# Shaping a minibinder against a Mycobacteriales histidine kinase

The target is a histidine kinase from Mycobacteriales, possibly just one domain of it.

Target sequence: MNTTVQAVIEHTLQASGLTYSELPGSHGGLPGLVVELPGERKLKTNTILTIGEHSVRVEAFVCRKPDENHEGVYRFLLRRNRRLYGVAYTLDNVGDIYLVGRMSLASVDADEIDRVLGQVLEAVDSDFNTLLELGFRSSIQKEWEWRVSRGESLKNLQAFAHLRPTTMQSAQRDEEESGNTIDEGDE

The site spans several strands, their neighboring loops and nearby helices, mixing hydrophobic patches with charged side chains. The binder is a helical protein of 66 residues.

Starting binder: SKVEQLEELKKEGFKRDAKFFIKRYKEFLASRPGMTDEEVFYIFLVHHGQELFYSEEFQKAVAKLL

A model of the two together, with the target as the first chain:
């Protein structure tokens, strides 16, 4: 029954050059596809398209439950939802933040799939850093300290360099004057 | 089980990241009764396996458990 809908989706993904795979359970489980959406700020957002009896469900993970500033985060999500096509920010059962939506089977065509996936990508890639700054400020500072203490890469934290702990910011400035190479752009 | 495989990553120098990942995976698994460990792990990894707070090395290691 839904094989025709899956074929339309796959043809659209192939024409768009998007990487995708079938969701596990193809041995009689949920018919669905995992689509990789490449971004600039959130480099990869996997989006699951689940083909049901009446609709295709769209599901993309954005970030885990905020550690702090829940009111600020949720106000941002609600305001952002006003401008989203086909999907909305929501929380799952444990408070993780997702984009979720549904397309009726009758509406599924190449243009609708492109519109909905494009909206997921635009929203996540535009909003990811803002969400992390709002809901994970302290956690990012602790992660910066942790990675420095272990000598681990700071590359994916560079967008949040302004959040470095004050003590570490002072120490890093002194090391930058002496030619330290911890941060590629500052070294 | 996937939890047992994840516990082995603690021995490979990923103690902090594996501990947090296992905690989150157990919560996710509990919220999806009726699905197999393998099905839930695939979905969890697809969505959560590349979160910012995991090291790149851990992300690669956990992806190999698929």
């Amino acid at each position: 029954m839904n094989t025709t809908v899956q074929a339309v989706i796959e043809h659209t993904l192939q024409a768009s050059g998007l990487t995708y795979s079938e969701l596990p359970g193809s041995h009689g489980g949920l018919p669905g596809l995992v689509v990789e959406l490449p971004g600039e700020r959130k480099l990869k957002t996997n989006t699951i398209l689940t083909i049901g009896e009446h609709s295709v469900r769209v599901e993309a993970f954005v970030c885990r439950k905020p550690d702090e500033n829940h009111e600020g985060v949720y106000r941002f999500l609600l305001r952002r939802n006003r401008r989203l096509y086909g999907v909305a920010y929501t929380l799952d059962n444990v408070g993780d933040i997702y984009l979720v939506g549904r397309m009726s089977l009758a509406s599924v065509d190449a243009d609708e799939i492109d519109r909905v996936l494009g909206q997921v990508l635009e929203a996540v890639d535009s909003d990811f850093n803002t969400l992390l700054e709002l809901g994970f400020r302290s956690s990012i500072q602790k992660e910066w300290e942790w990675r420095v203490s272990r000598g681990e890469s700071l590359k994916n934290l560079q967008a949040f360099a302004h959040l470095r702990p004050t003590t570490m910011q002072s120490a890093q400035r002194d090391e930058e004057e002496s030619g330290n190479t911890i941060d590629e752009g500052d070294e | 089980s996937k939890v047992e495989q994840l516990e082995e990553l603690k021995k490979e120098g990923f103690k902090r990241d594996a501990k947090f990942f296992i905690k989150r995976y157990k919560e996710f698994l509990a919220s999806r009764p009726g699905m197999t460990d393998e099905e839930v792990f695939y979905i969890f990894l697809v969505h959560h396996g590349q979160e910012l707070f995991y090291s790149e090395e851990f992300q690669k290691a956990v992806a190999k458990l698929l």

Every structure here is computed, and every effect on binding is judged from those models rather than measured. Each design mutates the current lead, initially the starting binder, and is compared with it.

## Q50N

Q: Binder Q50, in helix 3, rests against target K44. What happens when it shortens to asparagine?

A: Predicted affinity is essentially unchanged, and the current lead stays. N50 only grazes K44, suggesting that this contact contributes little.

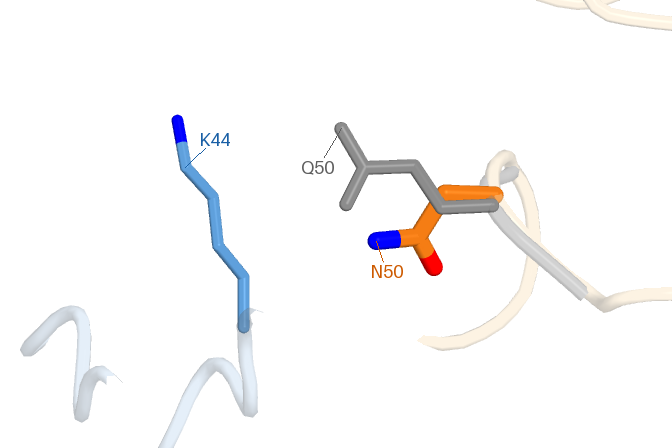
Q50N beside target K44, with the old side chain gray, the new one orange and target residues blue. These views use one predicted model apiece and draw its polar contacts as dashes; only those that persist from model to model count as bonds in the text.

## E27L and F53L

Q: Binder E27, in helix 2, brushes target V94, while the loop residue F53 lies against target R64, F136, S139, I140 and E143. How do leucines fare at both positions?

A: The pair is expected to reduce affinity sharply. L27 still brushes V94, but L53 retains only E143. The missing ring is the likelier cause, though the mutations are not separated.

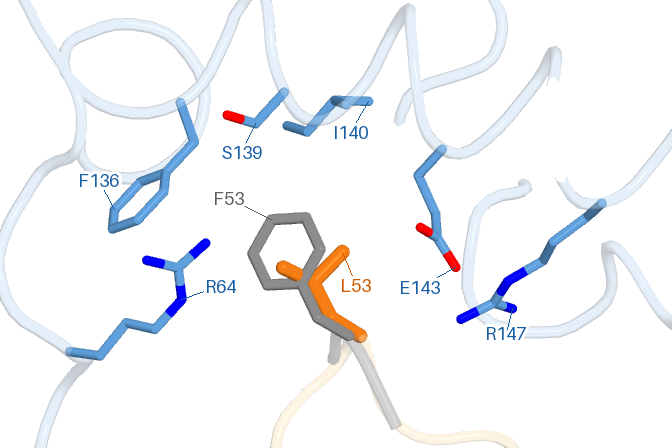
F53L with target R64, F136, S139, I140 and E143.

## G13D and H48K

Q: Binder G13, in a loop, scarcely reaches target R150. H48, in helix 3, touches target F61 and D96 and hydrogen-bonds to Y98. What does adding charges do?

A: The design is about as likely to bind, by the model, and is not kept. D13 makes no lasting contact, while K48 forms salt bridges with D92 and D96. The cost of stripping water from these charges may offset their attraction.

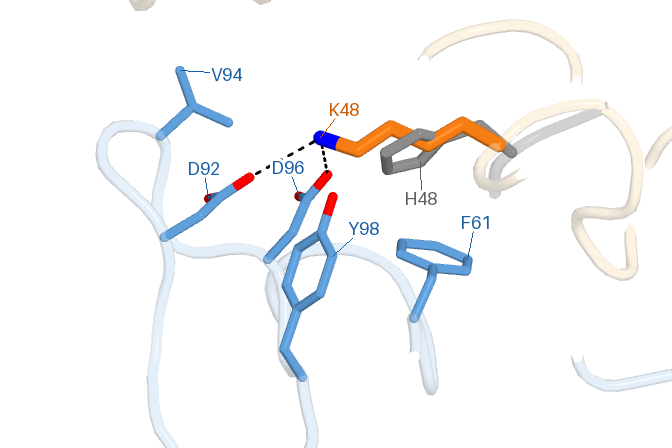
H48K with target F61, D92, D96 and Y98.

## Y42W and H47L

Q: In binder helix 3, Y42 covers target L23 and P24. H47 sits against target I48, E59, A60, F61 and Y98, hydrogen-bonding to E59. What if both become more hydrophobic?

A: This design is predicted to bind far more weakly. W42 additionally reaches V34, but L47 keeps only I48 and F61. Leucine cannot hydrogen-bond to E59 through its side chain, which plausibly contributes.

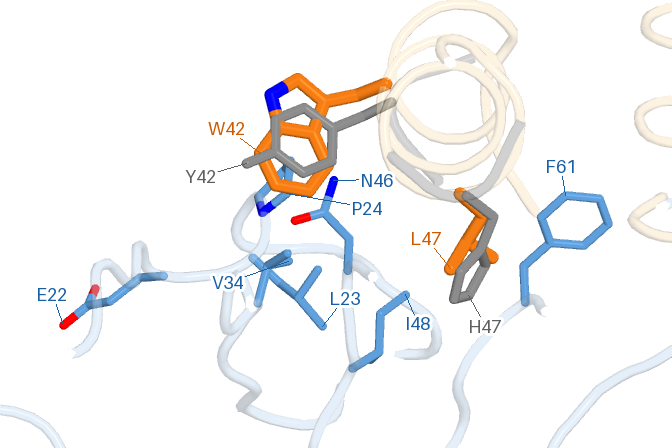
Y42W and H47L with target L23, P24, V34, I48 and F61.

## F20H and F53Y

Q: Binder F20, in helix 2, leans on target R64, as does F53, which also meets the target helix around I140. How do more polar rings compare?

A: Binding becomes much less likely, by the model. H20 has no persistent partner, Y53 merely skims E143 and R147, and binder L52 leaves target L132. Either ring could be responsible.

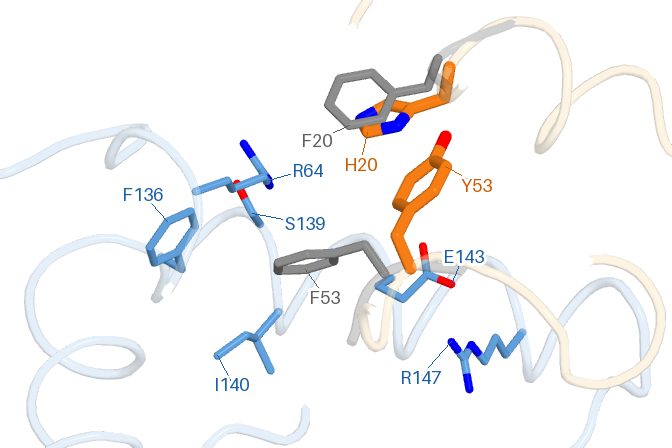
F20H and F53Y with target R64, F136, I140, E143 and R147.

## Y42M and F53Y

Q: Suppose F53Y, at that same patch, comes with methionine replacing binder Y42 over target L23 and P24. What follows?

A: The combination is expected to reduce affinity. M42 preserves both contacts, whereas Y53 hardly reaches E143, and binder L52 loses L132 and its backbone hydrogen bond to R147. Tyrosine's hydroxyl may fit poorly here and displace the loop.

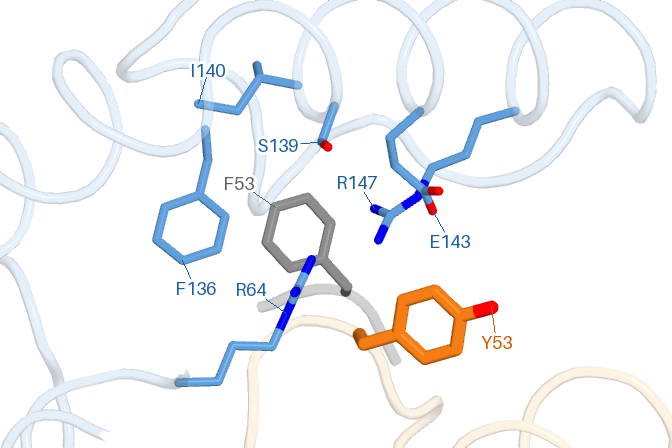
F53Y with target R64, F136, I140, E143 and R147.

## F53I

Q: Binder F53 spans target R64 and the stretch from F136 to E143. What does isoleucine alone do?

A: Weaker binding is predicted. The binder shifts, I53 finds no stable contact, and L52 leaves target L132 and L157. This isolates position 53 and suggests that hydrophobicity cannot replace phenylalanine's shape.

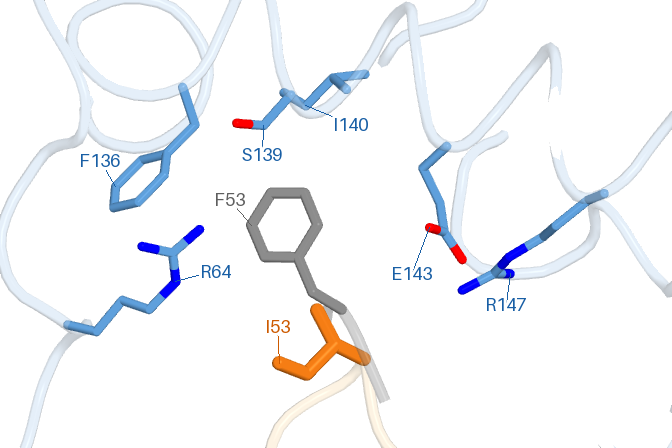
F53I with target R64, F136, S139, I140 and E143.

## F28Y and E51D

Q: Binder F28, in helix 2, grazes target Y98, and the loop residue E51 rests on target F61. What comes of adding a hydroxyl to one and shortening the other?

A: The pair is expected to enhance affinity and becomes the current lead. D51 forms a salt bridge with R64, and Y28 lightly touches D92 and Y98. The shorter acid may place its charge better, though either mutation could supply the gain.

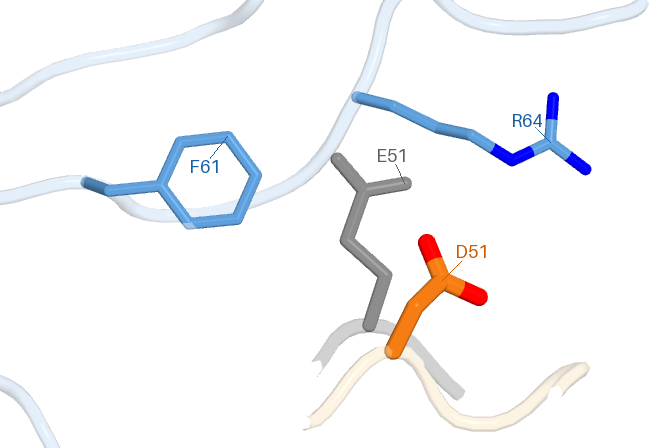
E51D with target F61 and R64.

## F20L and F53T

Q: Binder F20 and F53 share target R64, with F53 also reaching the helix around I140. What if neither is aromatic?

A: The design is far less likely to bind, by the model. L20 loses its contact, T53 only brushes R64, and binder L52 leaves L132, N156 and L157. The smaller side chains probably leave this region poorly filled.

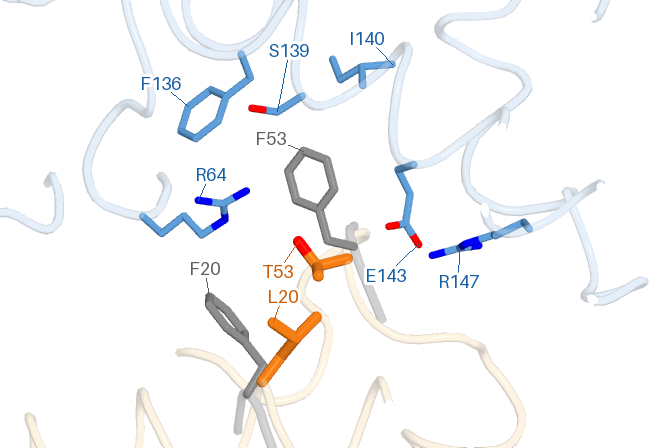
F20L and F53T with target R64, F136, I140 and E143.

## F53L and E56D

Q: Binder F53 still lies between target R64 and the I140 helix, and E56, in helix 4, skims target S153, K155 and N156. How do leucine and aspartate compare?

A: Much weaker binding is predicted. L53 again holds only E143, and D56 has no regular contact. Both designs containing F53L fall steeply, pointing toward that mutation.

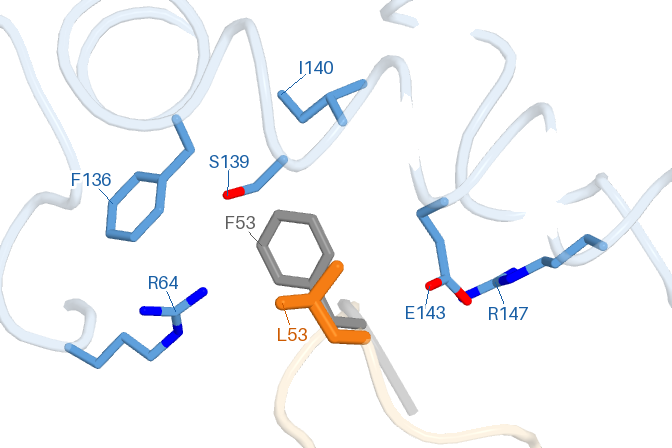
F53L with target R64, F136, S139, I140 and E143.

## K10I and I43V

Q: Binder K10, in helix 1, has no consistent target partner, while I43, in helix 3, touches target L23 and I48. What do these replacements change?

A: Expected affinity holds about level, so the current lead stands. I10 stays uninvolved, and V43 keeps I48 but loses L23. Binder Y28 gains hydrogen bonds to D92 and D96, perhaps compensating.

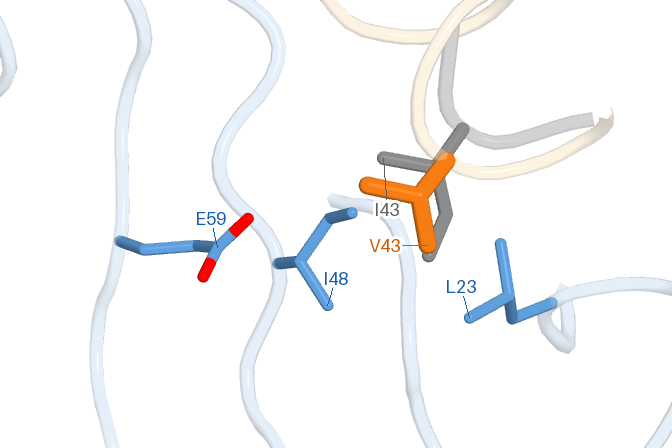
I43V with target L23 and I48.

## H47D and H48Y

Q: Binder H47 touches target I48 and F61 and hydrogen-bonds to E59. H48 touches F61 and D96 and hydrogen-bonds to Y98. What happens when both histidines are replaced?

A: The mutations are expected to reduce affinity greatly. Y48 keeps the old contacts and adds a hydrogen bond to D96, but D47 retains only F61. Repulsion between D47 and E59 is plausible, though tyrosine's bulk may also matter.

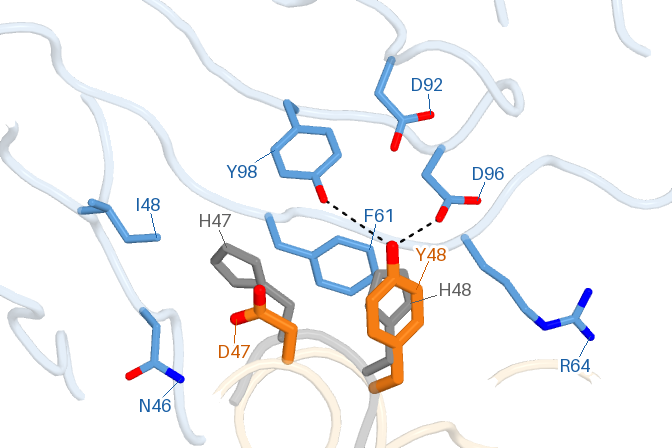
H47D and H48Y with target I48, F61, D96 and Y98.

## K10I and D51E

Q: Binder K10 makes no regular contact, and D51 forms a salt bridge with target R64. What if K10I accompanies a return to glutamate?

A: This design is less likely to bind, by the model. I10 remains uninvolved, while E51 touches F61 and R64 without the salt bridge. Since K10I appeared in a neutral design, the longer acid is the probable cause.

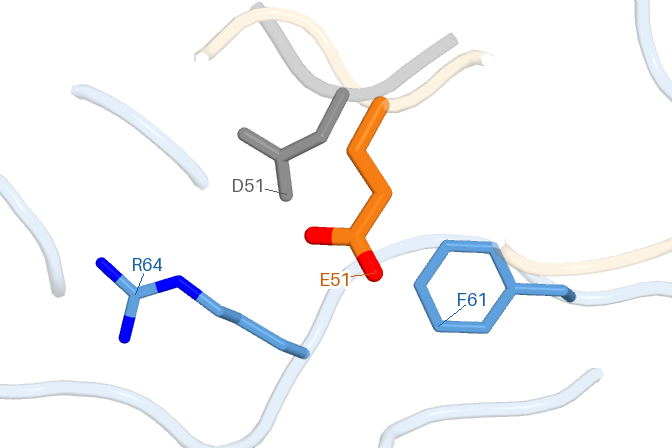
D51E with target F61 and R64.

## Q50N and L52P

Q: Binder Q50 rests on target K44. The loop residue L52 touches target L132, N156, L157 and F160, with backbone hydrogen bonds to R147 and N156. What do asparagine and proline bring?

A: The design is predicted to bind more tightly and becomes the current lead. The binder repositions: P52 meets F128 and keeps the N156 bond, N50 grazes K44 and N46, and F53 leaves F136 and S139. Binder Y28 now hydrogen-bonds to D92 and D96. Q50N was neutral earlier, so proline may be responsible, perhaps by stiffening the loop.

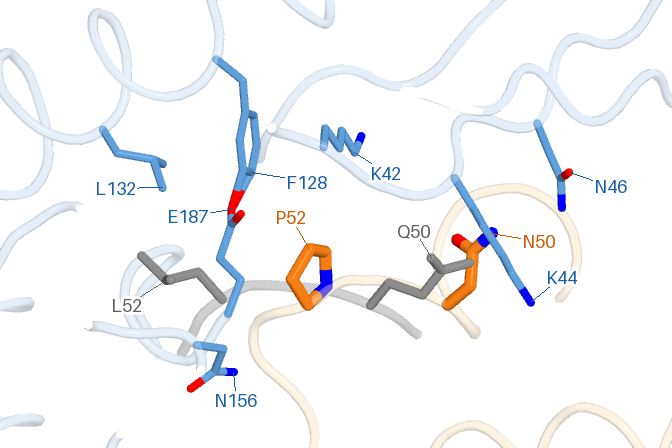
Q50N and L52P with target K44, N46, F128, L132 and N156.

## K15E and I43V

Q: Binder K15, in helix 2, has no lasting target contact, and I43 touches target L23 and I48. What follows a charge reversal and a trim?

A: The model finds little difference in affinity, and neither mutation is carried forward. E15 stays unengaged and V43 again gives up L23, a contact that seems dispensable.

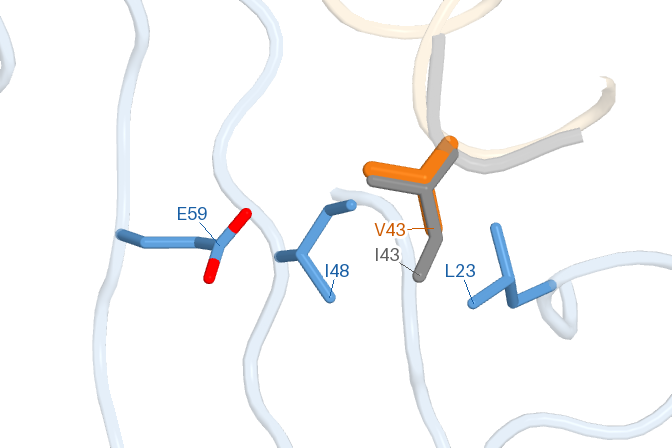
I43V with target L23 and I48.

## H48V

Q: Binder H48 lies on target F61 and hydrogen-bonds to Y98. How does a small nonpolar side chain fare?

A: H48V is expected to enhance affinity, giving a new current lead. V48 keeps F61 without the hydrogen bond. Elsewhere, binder E39 hydrogen-bonds to S26, D51 meets F61 and P52 meets K42. A compact residue may let its neighbors settle more closely.

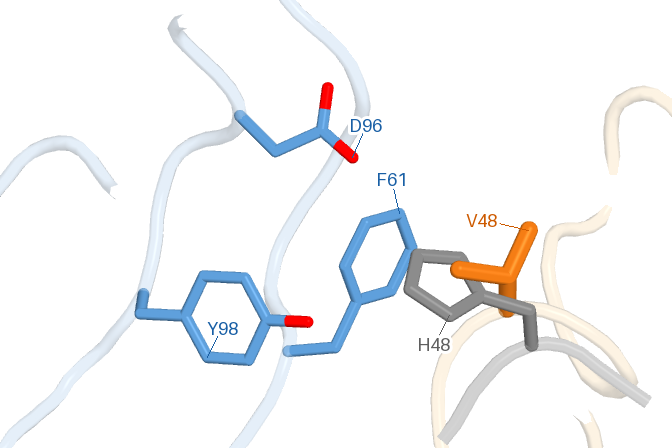
H48V with target F61, D96 and Y98.

## E39S and F53A

Q: Binder E39, in helix 3, hydrogen-bonds to target S26 and the backbone of G28, while F53 now only grazes R64. What if both shrink?

A: Binding is far less likely, by the model, which cannot place the binder with confidence. Losing E39's hold on the target loop may matter, or F53 may support the binder's own structure. The design cannot distinguish these explanations.

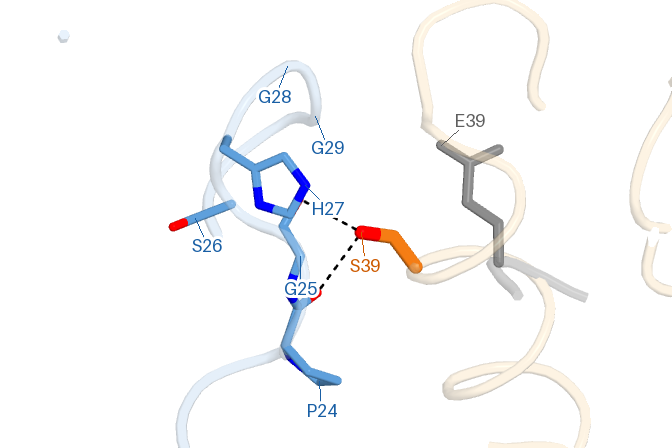
E39S with the target loop from P24 to G29.

## Y28F

Q: Binder Y28 hydrogen-bonds to target D92, D96 and Y98 and rests against V94. What happens without its hydroxyl?

A: The binder is predicted to bind much more weakly. F28 merely skims D92 and Y98, and binder E39 loses its hydrogen bond to S26. The hydroxyl, the only chemical difference, appears to anchor this arrangement.

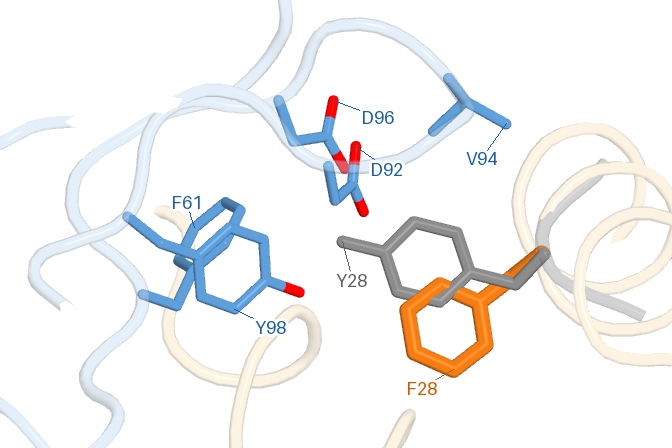
Y28F with target D92, V94, D96 and Y98.

## What this target wants from a binder

The best design carries F28Y, H48V, Q50N, E51D and L52P. It has a confidently modelled interface and is predicted to bind far more tightly than the starting binder.

Final binder: SKVEQLEELKKEGFKRDAKFFIKRYKEYLASRPGMTDEEVFYIFLVHVGNDPFYSEEFQKAVAKLL

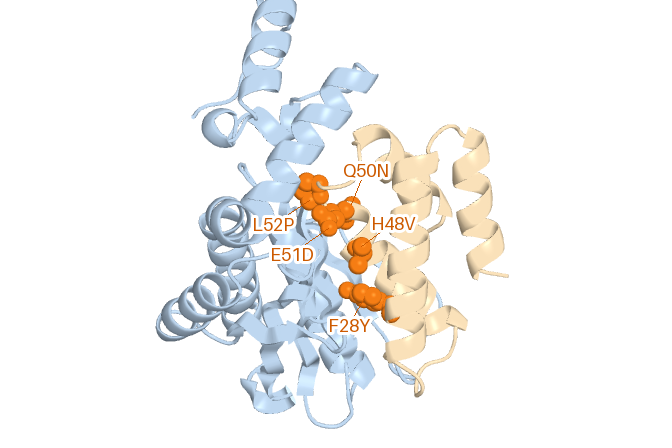
The final complex, with the target pale blue, the binder pale orange and mutated side chains as orange spheres.

The predictions favor tyrosine at binder position 28, offering its hydroxyl to target D92, D96 and Y98. They favor histidine at 47, combining packing on I48 and F61 with a hydrogen bond to E59, although it was only replaced in paired mutations. Beside target F61, they prefer compact valine at 48 and, probably, aspartate at 51. Proline at 52, against target K42 and F128, probably helps too.

Binder R16, R24 and R32 form salt bridges with target E143, D96 and D92, respectively, and binder V46 covers target V34 and I48, but these positions are untested. Binder positions 10, 15, 43 and 50 seem tolerant of the changes tried.

The predictions argue against removing the Y28 hydroxyl, placing leucine or aspartate at 47, or shrinking E39 and F53 together. Every design replacing F53 is predicted to bind more weakly, so they favor keeping phenylalanine there, even though it makes little target contact in the final model.